# Minibinder substitutions against a Caldisphaera PUA domain-containing protein

A helix-borne tryptophan is the landmark of this site on the target, a PUA domain-containing protein from Caldisphaera. The site also takes in aliphatic side chains, several lysines and arginines, and the N-terminal loop. The binder is a helical minibinder of 63 residues. All structures and binding effects described here are computed, not measured.

Target sequence: MGDIKLSEKIRITKRHPLSKKEVKELKEVIIREFPKIPMQWEKVEIASYENIDIYLDNGIPCVVKANGLMFPTLLCLIKRGYQWINGVIIDRGATNAVSRGADLMLPGIKSVKGEFNENSIIASFDQEKEVPVMVGKTLYSSKKIEELIGQKSKGKAIENLHYAGDLIWKISVSL

Starting binder sequence: SAKEAFREVLEKMKGEISPELYQEMVEILEEDVDDEELVEAFMALRDNVEDFLKYLFEFIKVL

Structure prediction before any mutation:
């Protein structure tokens, strides 16, 4: 019989509130890309671990900045809602793959949710459970994805930026 | 509580996991563990439960 071993905890030592001015500046940046993100902007904190910054909104880790990109966390989508984010609907096989860190391939995409340009931040949604399972950066516009899946094209479609159990997830849960 | 939420979701997936794995989870619930440790324990079920993400969302939502 195997024992489940818990890994060492991530200890966040760099966490502090933003000033009112800093919150205003952050809000302007985030809302430009995510105008409907469900943040309240009342008590905003920044927490940092290595080269990853996470912004907490009333204690909830909502936005991550990593590798020059800003995107919502899965915790934000789970706790605050996800109807606002554009994305793609994916099959069970693709759900399993992206949940382990794989990029999303065209054959796994069933349909598109919303309209977006190439290089946009989007979510992938499991077709059966209607829940977000990955936050990624699309290589193609929504219109191009529809064309490519209709042609049964192969290849990478969305770069995996964040999935449950990754470093961003572990930092988020520790906060 | 996080332990109550964990236990409720664990009971729903009892028929999908081995009795040995179920018992390991019950033993963790009897320990002095915090929310982060409970989430990590929950993540260990990933490869053993077909509808893992469904149950994960149920647990995290009430956490």
């Amino acid at each position: 019989m195997g024992d489940i071993k818990l890994s060492e905890k991530i200890r966040i030592t760099k966490r502090h509130p933003l000033s009112k001015k800093e919150v205003k500046e952050l809000k302007e940046v985030i809302i430009r890309e995510f105008p409907k993100i469900p943040m309240q902007w009342e008590k905003v904190e920044i927490a940092s671990y290595e080269n990853i910054d996470i912004y907490l909104d009333n204690g909830i880790p909502c936005v991550v900045k990593a590798n020059g990109l800003m995107f919502p966390t899965l915790l934000c989508l789970i706790k605050r809602g996800y109807q606002w984010i554009n994305g793609v609907i994916i099959d069970r096989g693709a759900t399993n793959a992206v949940s382990r860190g794989a990029d999303l391939m065209l054959p796994g995409i069933k349909s598109v949710k919303g309209e977006f340009n190439e290089n946009s931040i989007i979510a992938s949604f499991d077709q059966e459970k209607e829940v977000p399972v990955m936050v990624g950066k699309t290589l193609y516009s929504s219109k191009k994805i529809e064309e490519l899946i209709g042609q049964k094209s192969k290849g990478k479609a969305i770069e995996n930026l964040h999935y449950a159990g990754d470093l961003i997830w572990k930092i988020s849960v520790s906060l | 509580s996080a332990k109550e939420a964990f236990r409720e979701v664990l009971e729903k997936m009892k028929g999908e996991i081995s009795p040995e794995l179920y018992q390991e989870m019950v033993e963790i619930l009897e320990e002095d563990v915090d929310d982060e440790e409970l989430v990590e324990a929950f993540m260990a079920l990933r490869d053993n439960v077909e509808d893992f993400l469904k149950y994960l969302f149920e647990f995290i939502k009430v956490l």

Each mutant is made from the best design so far, initially the starting binder, and compared with it. Substitutions are always in the binder.

## Ile28Val/Asp51Ile

Ile28, in helix 2, rests against target Ile4, while the loop residue Asp51 forms a salt bridge with target Lys129. The model predicts essentially unaltered binding for this pair, and it is not kept.

The shorter valine only grazes Ile4, and the salt bridge disappears. Binder Val49 now meets target Arg92 and Asn96, which may compensate.

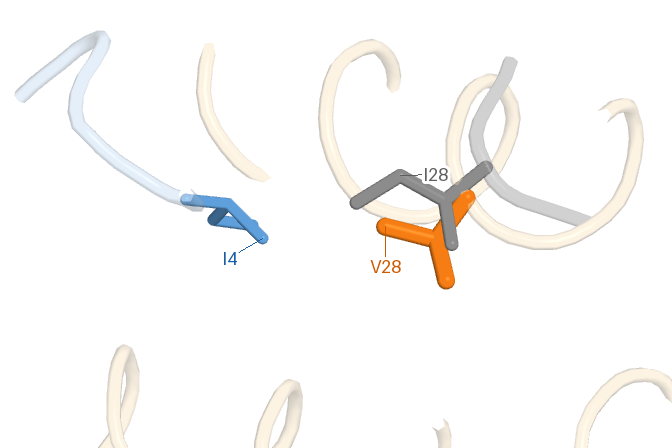
Ile28Val beside target Ile4, with the old side chain in gray, the new one in orange and the target in blue. Here and below, any dashes link polar atoms that lie close in one sampled model; some don't hold up in repeat predictions, and the text doesn't count them.

## Glu20Gln

Glu20, in helix 2, has no lasting contact with the target. With Glu20Gln, the binder's predicted hold is about the same, so glutamate stays.

Glutamine does not engage the target either, which probably explains why removing the charge matters little.

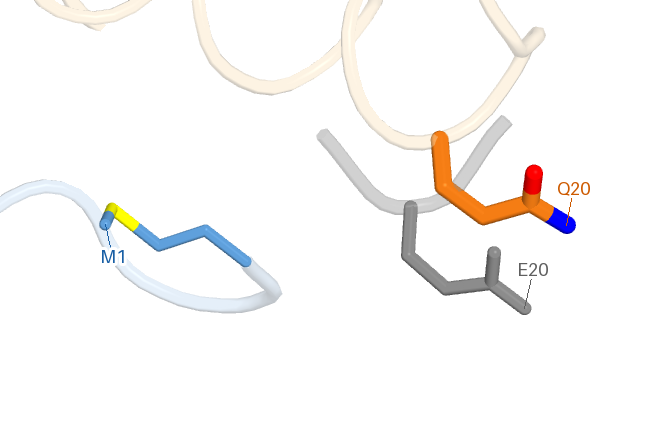
Glu20Gln shown with target Met1.

## Ala44Tyr

Ala44, in helix 3, lies against target Ile4. As modelled, Ala44Tyr likely makes the binder neither tighter nor looser than the best design so far, and it is set aside.

Tyrosine keeps the Ile4 contact and hydrogen-bonds to the backbone of target Lys5. Binder Met43 leaves target Trp169, possibly cancelling any gain.

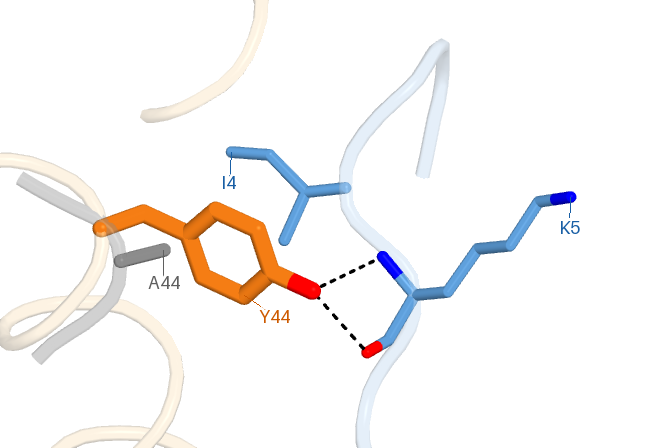
Ala44Tyr with target Ile4 and Lys5.

## Arg46Leu

Arg46, in helix 3, hydrogen-bonds to the target backbone at Ser99 and Ala164. The Arg46Leu mutant is predicted to bind less strongly and is dropped.

Leucine's side chain cannot donate hydrogen bonds and finds no stable partner, while binder Glu36 comes off target Val173 and Ser174. New contacts near the target's N-terminus apparently do not repay these losses.

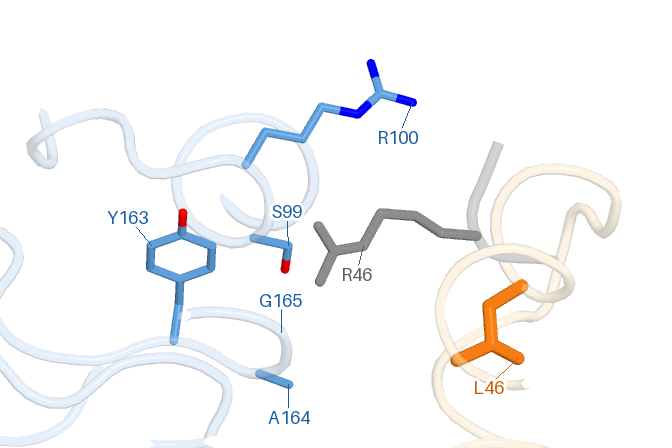
Arg46Leu with target Ser99, Arg100 and Ala164.

## Asp34Gln/Asp51Ala

These loop aspartates form salt bridges, Asp34 with target Lys9 and Asp51 with target Lys129. Per the model, replacing both probably does not alter affinity, and neither substitution is kept.

Both bridges go, but binder Glu36 pairs with Lys9 instead, and binder Val49 again reaches target Arg92 and Asn96. Neighbours seem able to cover for these aspartates.

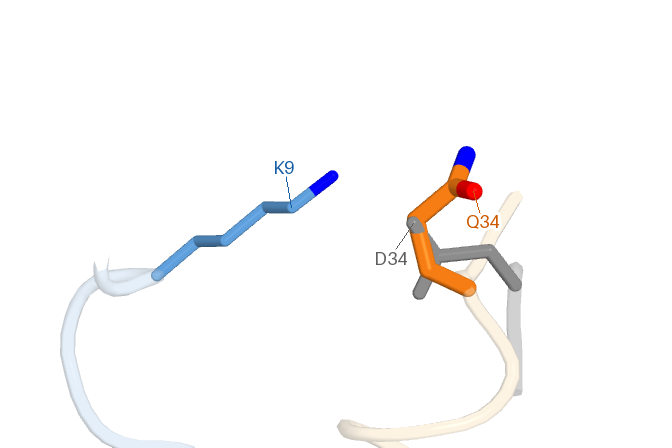
Asp34Gln beside target Lys9.

## Asp47Phe/Phe57Met

Asp47, in helix 3, pairs with target Arg100. Phe57, in helix 4, nestles against target Ile78, Val131 and Pro132. The model output is greatly impaired binding, and the pair is discarded.

The mutant cannot be placed reliably on the target, so its contacts are unknown. Losing the charge pair, the aromatic ring or both could be responsible.

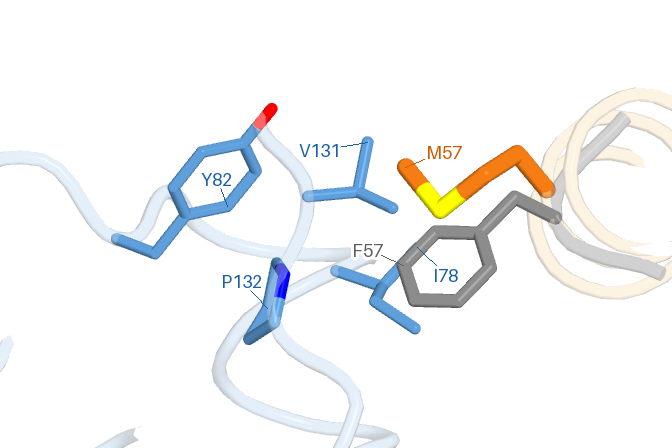
Phe57Met with target Ile78, Tyr82, Val131 and Pro132.

## Glu24Pro/Glu40Phe

Glu24, in helix 2, touches target Gly2 and Ile4 and hydrogen-bonds to the Ile4 backbone. Glu40, in helix 3, lies along target Leu6 and Ser7, hydrogen-bonding to the serine's side chain and backbone. With both replaced, the computed hold loosens, so the glutamates stay.

Pro24 still touches Ile4, and Phe40 meets target Ser7 and Val173, but the hydrogen bonds are gone. Binder Met43 also loses target Ala164 and Trp169. The cause may be these losses or a proline-distorted helix.

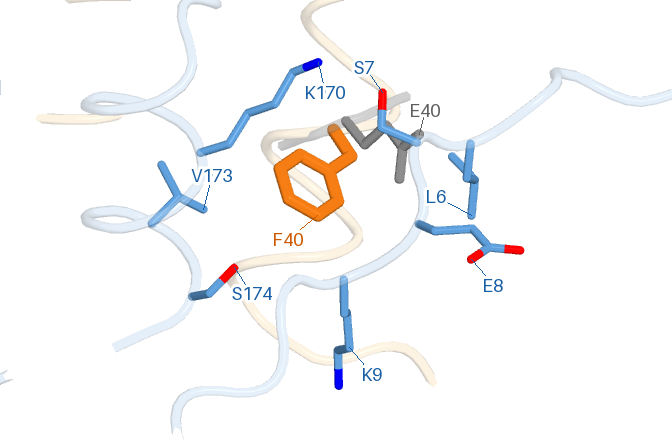
Glu40Phe with target residues including Leu6, Ser7 and Val173.

## Glu24Trp/Asp51Leu

Besides touching target Gly2 and Ile4, Glu24 sits near the like charge of target Asp3. Asp51 pairs with target Lys129. This mutant is expected to be about as tight a binder as the best design so far, and is not adopted.

Trp24 retains the hydrogen bond to the Ile4 backbone and reaches target Leu6, although binder Met25 loses Ile4. Leu51 makes no lasting contact, again suggesting that the Lys129 bridge is dispensable.

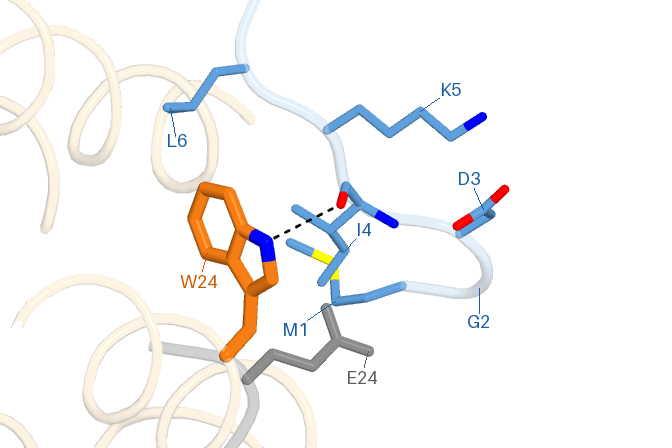
Glu24Trp with target residues Met1 through Leu6.

## Leu29Glu/Glu37Gly

Leu29, in helix 2, has no regular target partner. Glu37, in helix 3, leans on target Leu6 and forms a salt bridge with target Lys9. The mutant is predicted to bind about as strongly and is not carried forward.

Glu29 stays out of the interface, and Gly37 only brushes Leu6. Binder Asp34 still pairs with Lys9, which may soften the loss.

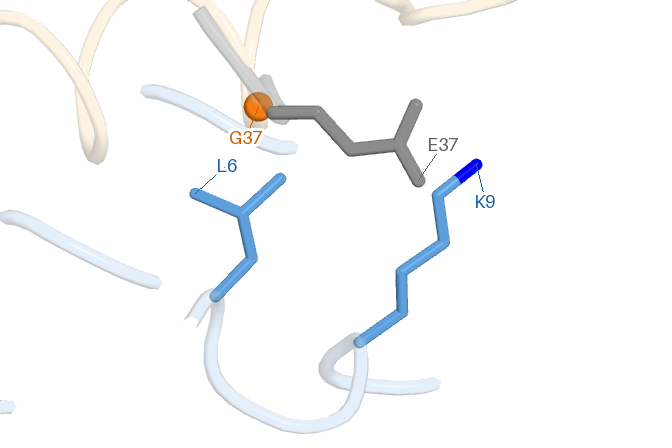
Glu37Gly with target Leu6 and Lys9.

## Asp47Phe/Leu56Ile

Asp47 bridges to target Arg100, and Leu56, in helix 4, rests on target Trp169. Per the model, this pair probably lowers affinity sharply, and it is rejected.

No trustworthy bound structure emerges. Both mutants containing Asp47Phe fare very poorly, which casts suspicion on it, though it is never tested alone.

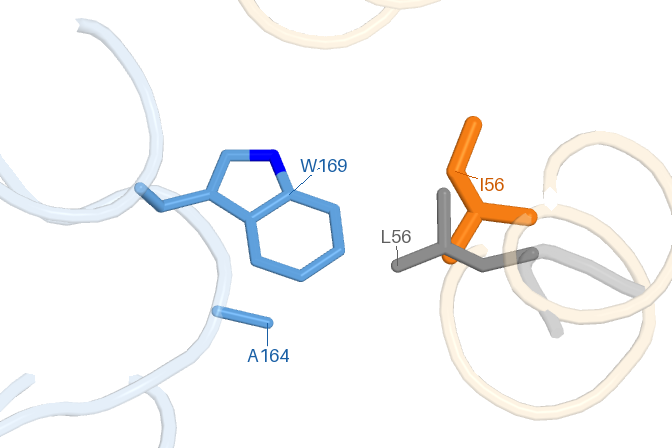
Leu56Ile with target Ala164 and Trp169.

## Val39Lys

Val39, in helix 3, sits against target Trp169 and Val173. The model output for Val39Lys is severely impaired binding, so valine stays.

The position of the binder becomes uncertain. A plausible reason is that this nonpolar patch cannot accommodate a long, charged side chain, which is costly to remove from water.

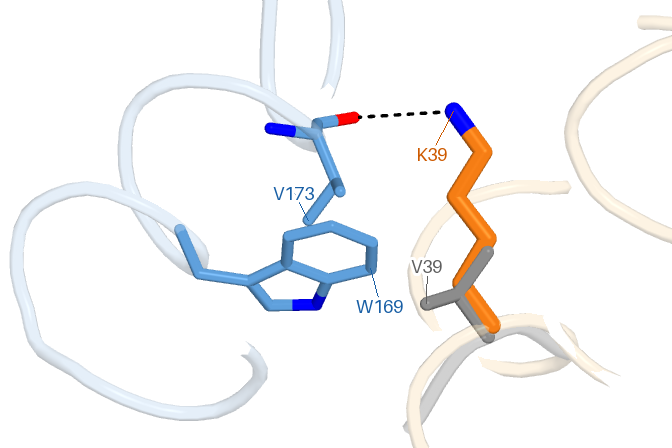
Val39Lys with target Trp169 and Val173.

## Glu40Ala/Leu63Lys

Glu40 hydrogen-bonds to target Ser7, while the C-terminal Leu63 just reaches target Lys79. With these substitutions, the predicted hold loosens greatly, and neither is kept.

The modelled complex is too uncertain to read contacts from. Alanine cannot reproduce the glutamate's hydrogen bonds, and Lys63 might repel Lys79, but the effects cannot be separated.

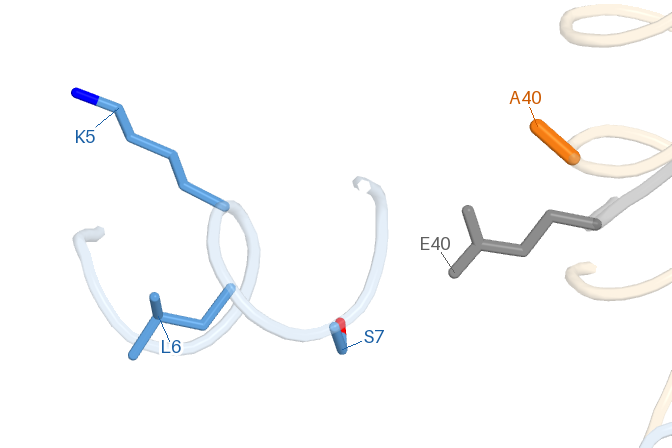
Glu40Ala with target Lys5, Leu6 and Ser7.

## Ile28Phe/Leu53His

Ile28 contacts target Ile4, and Leu53, in helix 4, contacts target Val133. As modelled, the pair likely makes a far tighter binder, and this mutant becomes the best design so far.

Phe28 spans target Ile4 and Leu6. His53 keeps Val133, adds target Thr95 and hydrogen-bonds to target Ser99. Elsewhere, binder Phe57 gains target Tyr82 and binder Ala44 loses Ile4. Broader nonpolar coverage and the new hydrogen bond may both contribute.

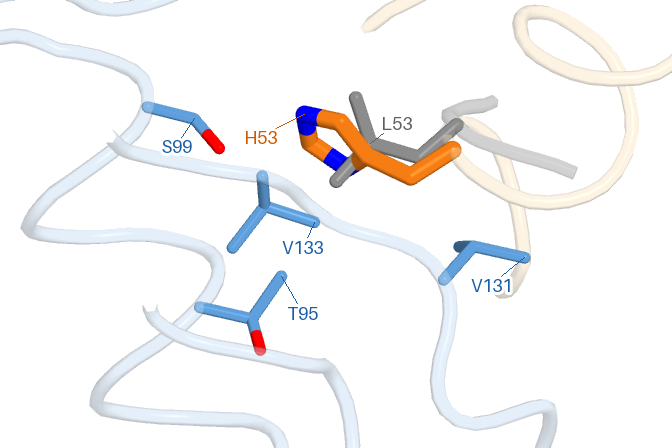
Leu53His with target Thr95, Ser99, Val131 and Val133.

## His53Ile

His53 now lies among target Thr95, Ser99 and Val133. The His53Ile mutant, which retains Phe28, is predicted to bind much less strongly, so histidine stays.

Isoleucine touches only Val133, as leucine did. This single substitution shows that histidine matters to the prediction, probably because its ring can both pack and hydrogen-bond on a partly polar surface. The contribution of Phe28 remains unresolved.

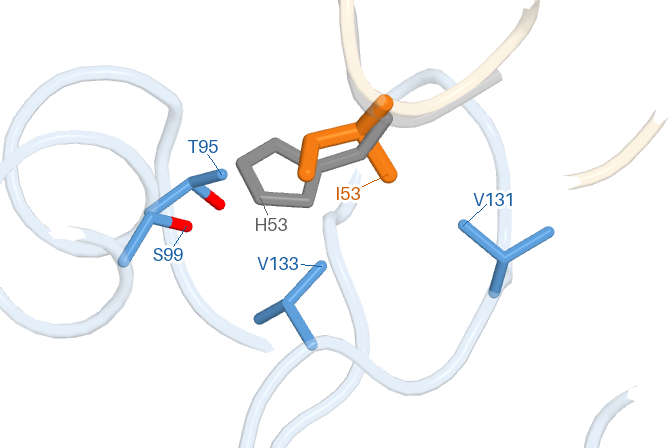
His53Ile with target Thr95, Ser99, Val131 and Val133.

## Ala44Gln

In the best design so far, Ala44 has no persistent target contact. Per the model, Ala44Gln probably boosts affinity, and it is carried forward alongside Phe28 and His53.

Glutamine lies against target Ile4 and Lys5 and hydrogen-bonds to the Lys5 backbone, while binder Asp51 loses a salt bridge with target Arg92. Tyrosine made the same hydrogen bond without benefit, so the gain may reflect the added packing against Lys5 or the changed binder background.

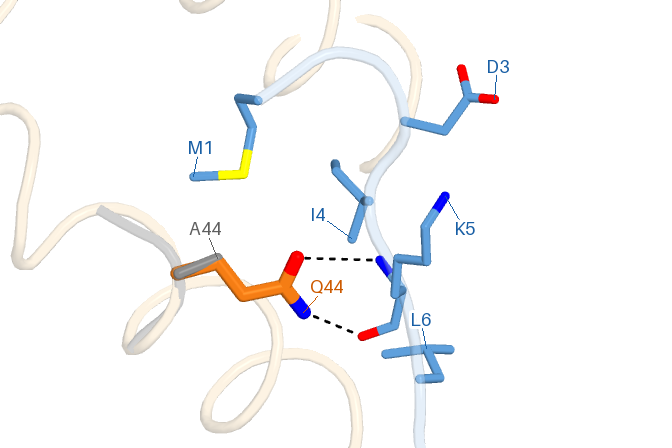
Ala44Gln with target residues including Ile4 and Lys5.

## Glu50Pro/Ile60Val

The loop residue Glu50 pairs with target Arg92, and Ile60, in helix 4, touches target Ile78 and Trp169. The model output is essentially unaltered binding, and the pair is not kept.

Val60 preserves both nonpolar contacts. Pro50 hardly reaches Arg92, but binder Asp51 takes over the salt bridge, which probably compensates.

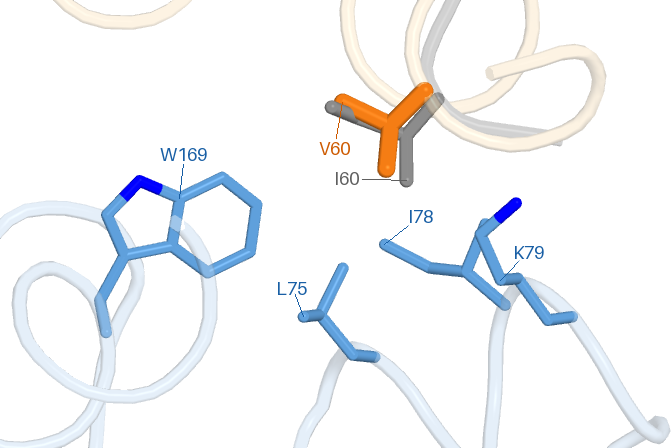
Ile60Val with target Leu75, Ile78, Lys79 and Trp169.

## Gln44Ile/Leu63Gln

Gln44 engages target Ile4 and Lys5, and Leu63 skims target Lys79. With this pair, the computed hold loosens, and the mutant is dropped.

Ile44 keeps Ile4 but neither packs against Lys5 nor bonds to its backbone. Gln63 is as marginal as the leucine was, so position 44 is the likelier cause.

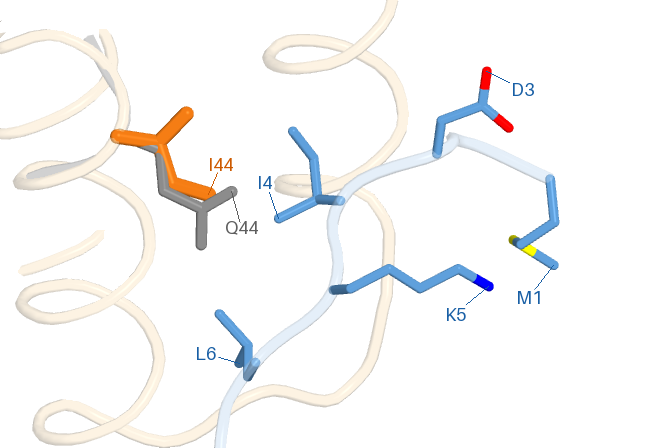
Gln44Ile with target residues including Ile4 and Lys5.

## Asp34Trp/Met43Phe

Asp34 pairs with target Lys9, and Met43, in helix 3, lies on target Ala164 and Trp169. This mutant is expected to be a far looser binder than the best design so far, and is discarded.

Trp34 finds no stable partner, while Phe43 keeps the methionine's contacts and adds target Gly165. Binder Glu36 loses target Val173 and Ser174, and binder Gln44 loses its packing against target Lys5. The rigid ring at 43 may displace helix 3, although the bulk of Trp34 could also be responsible.

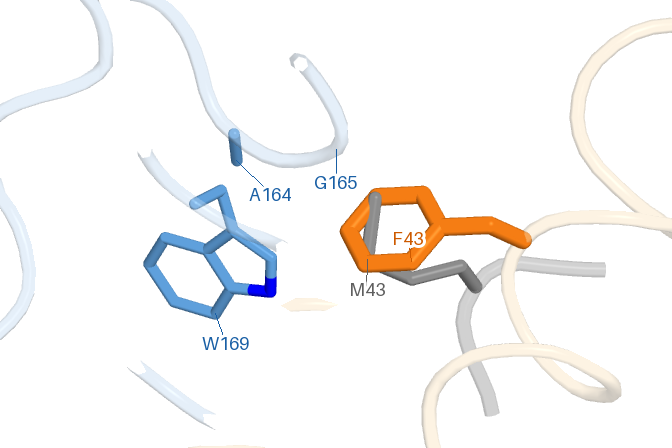
Met43Phe with target Ala164, Gly165 and Trp169.

## Final design: Ile28Phe/Ala44Gln/Leu53His

The best design overall is predicted to bind far better than the starting binder, and its interface is modelled with confidence.

Final binder sequence: SAKEAFREVLEKMKGEISPELYQEMVEFLEEDVDDEELVEAFMQLRDNVEDFHKYLFEFIKVL

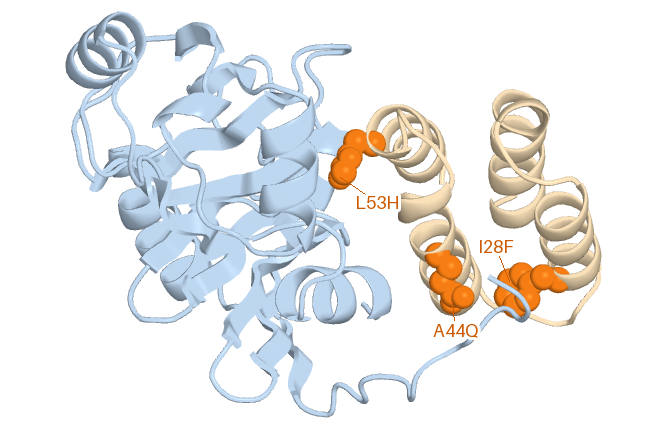
The final complex, with the target in pale blue, the binder in pale orange and the side chains from Ile28Phe/Ala44Gln/Leu53His as orange spheres.

## What this target wants from a binder

The predictions favor a nonpolar centre, with binder Val39, Met43, Leu56 and Ile60 around target Trp169, and binder Phe57 against target Ile78, Tyr82, Val131 and Pro132. Valine appears acceptable at 60. Phe28 covers target Ile4 and Leu6, though its benefit is not isolated.

Around that centre, they favor hydrogen-bonding side chains. The clearest cases are binder His53 and Arg46 at target Ser99, and binder Gln44 lying along target Lys5. Binder Glu40 at target Ser7 and binder Asp47 at target Arg100 also look worth keeping, on the evidence of double mutants only. Binder positions 20, 37, 50 and 51 tolerate losing their negative charge in the mutants tried.

The predictions argue against lysine at 39 and against aliphatic replacements for Arg46, His53 and probably Gln44. Proline at 24 and large aromatics at 34 and 43 are also suspect, but appear only in combination with another substitution.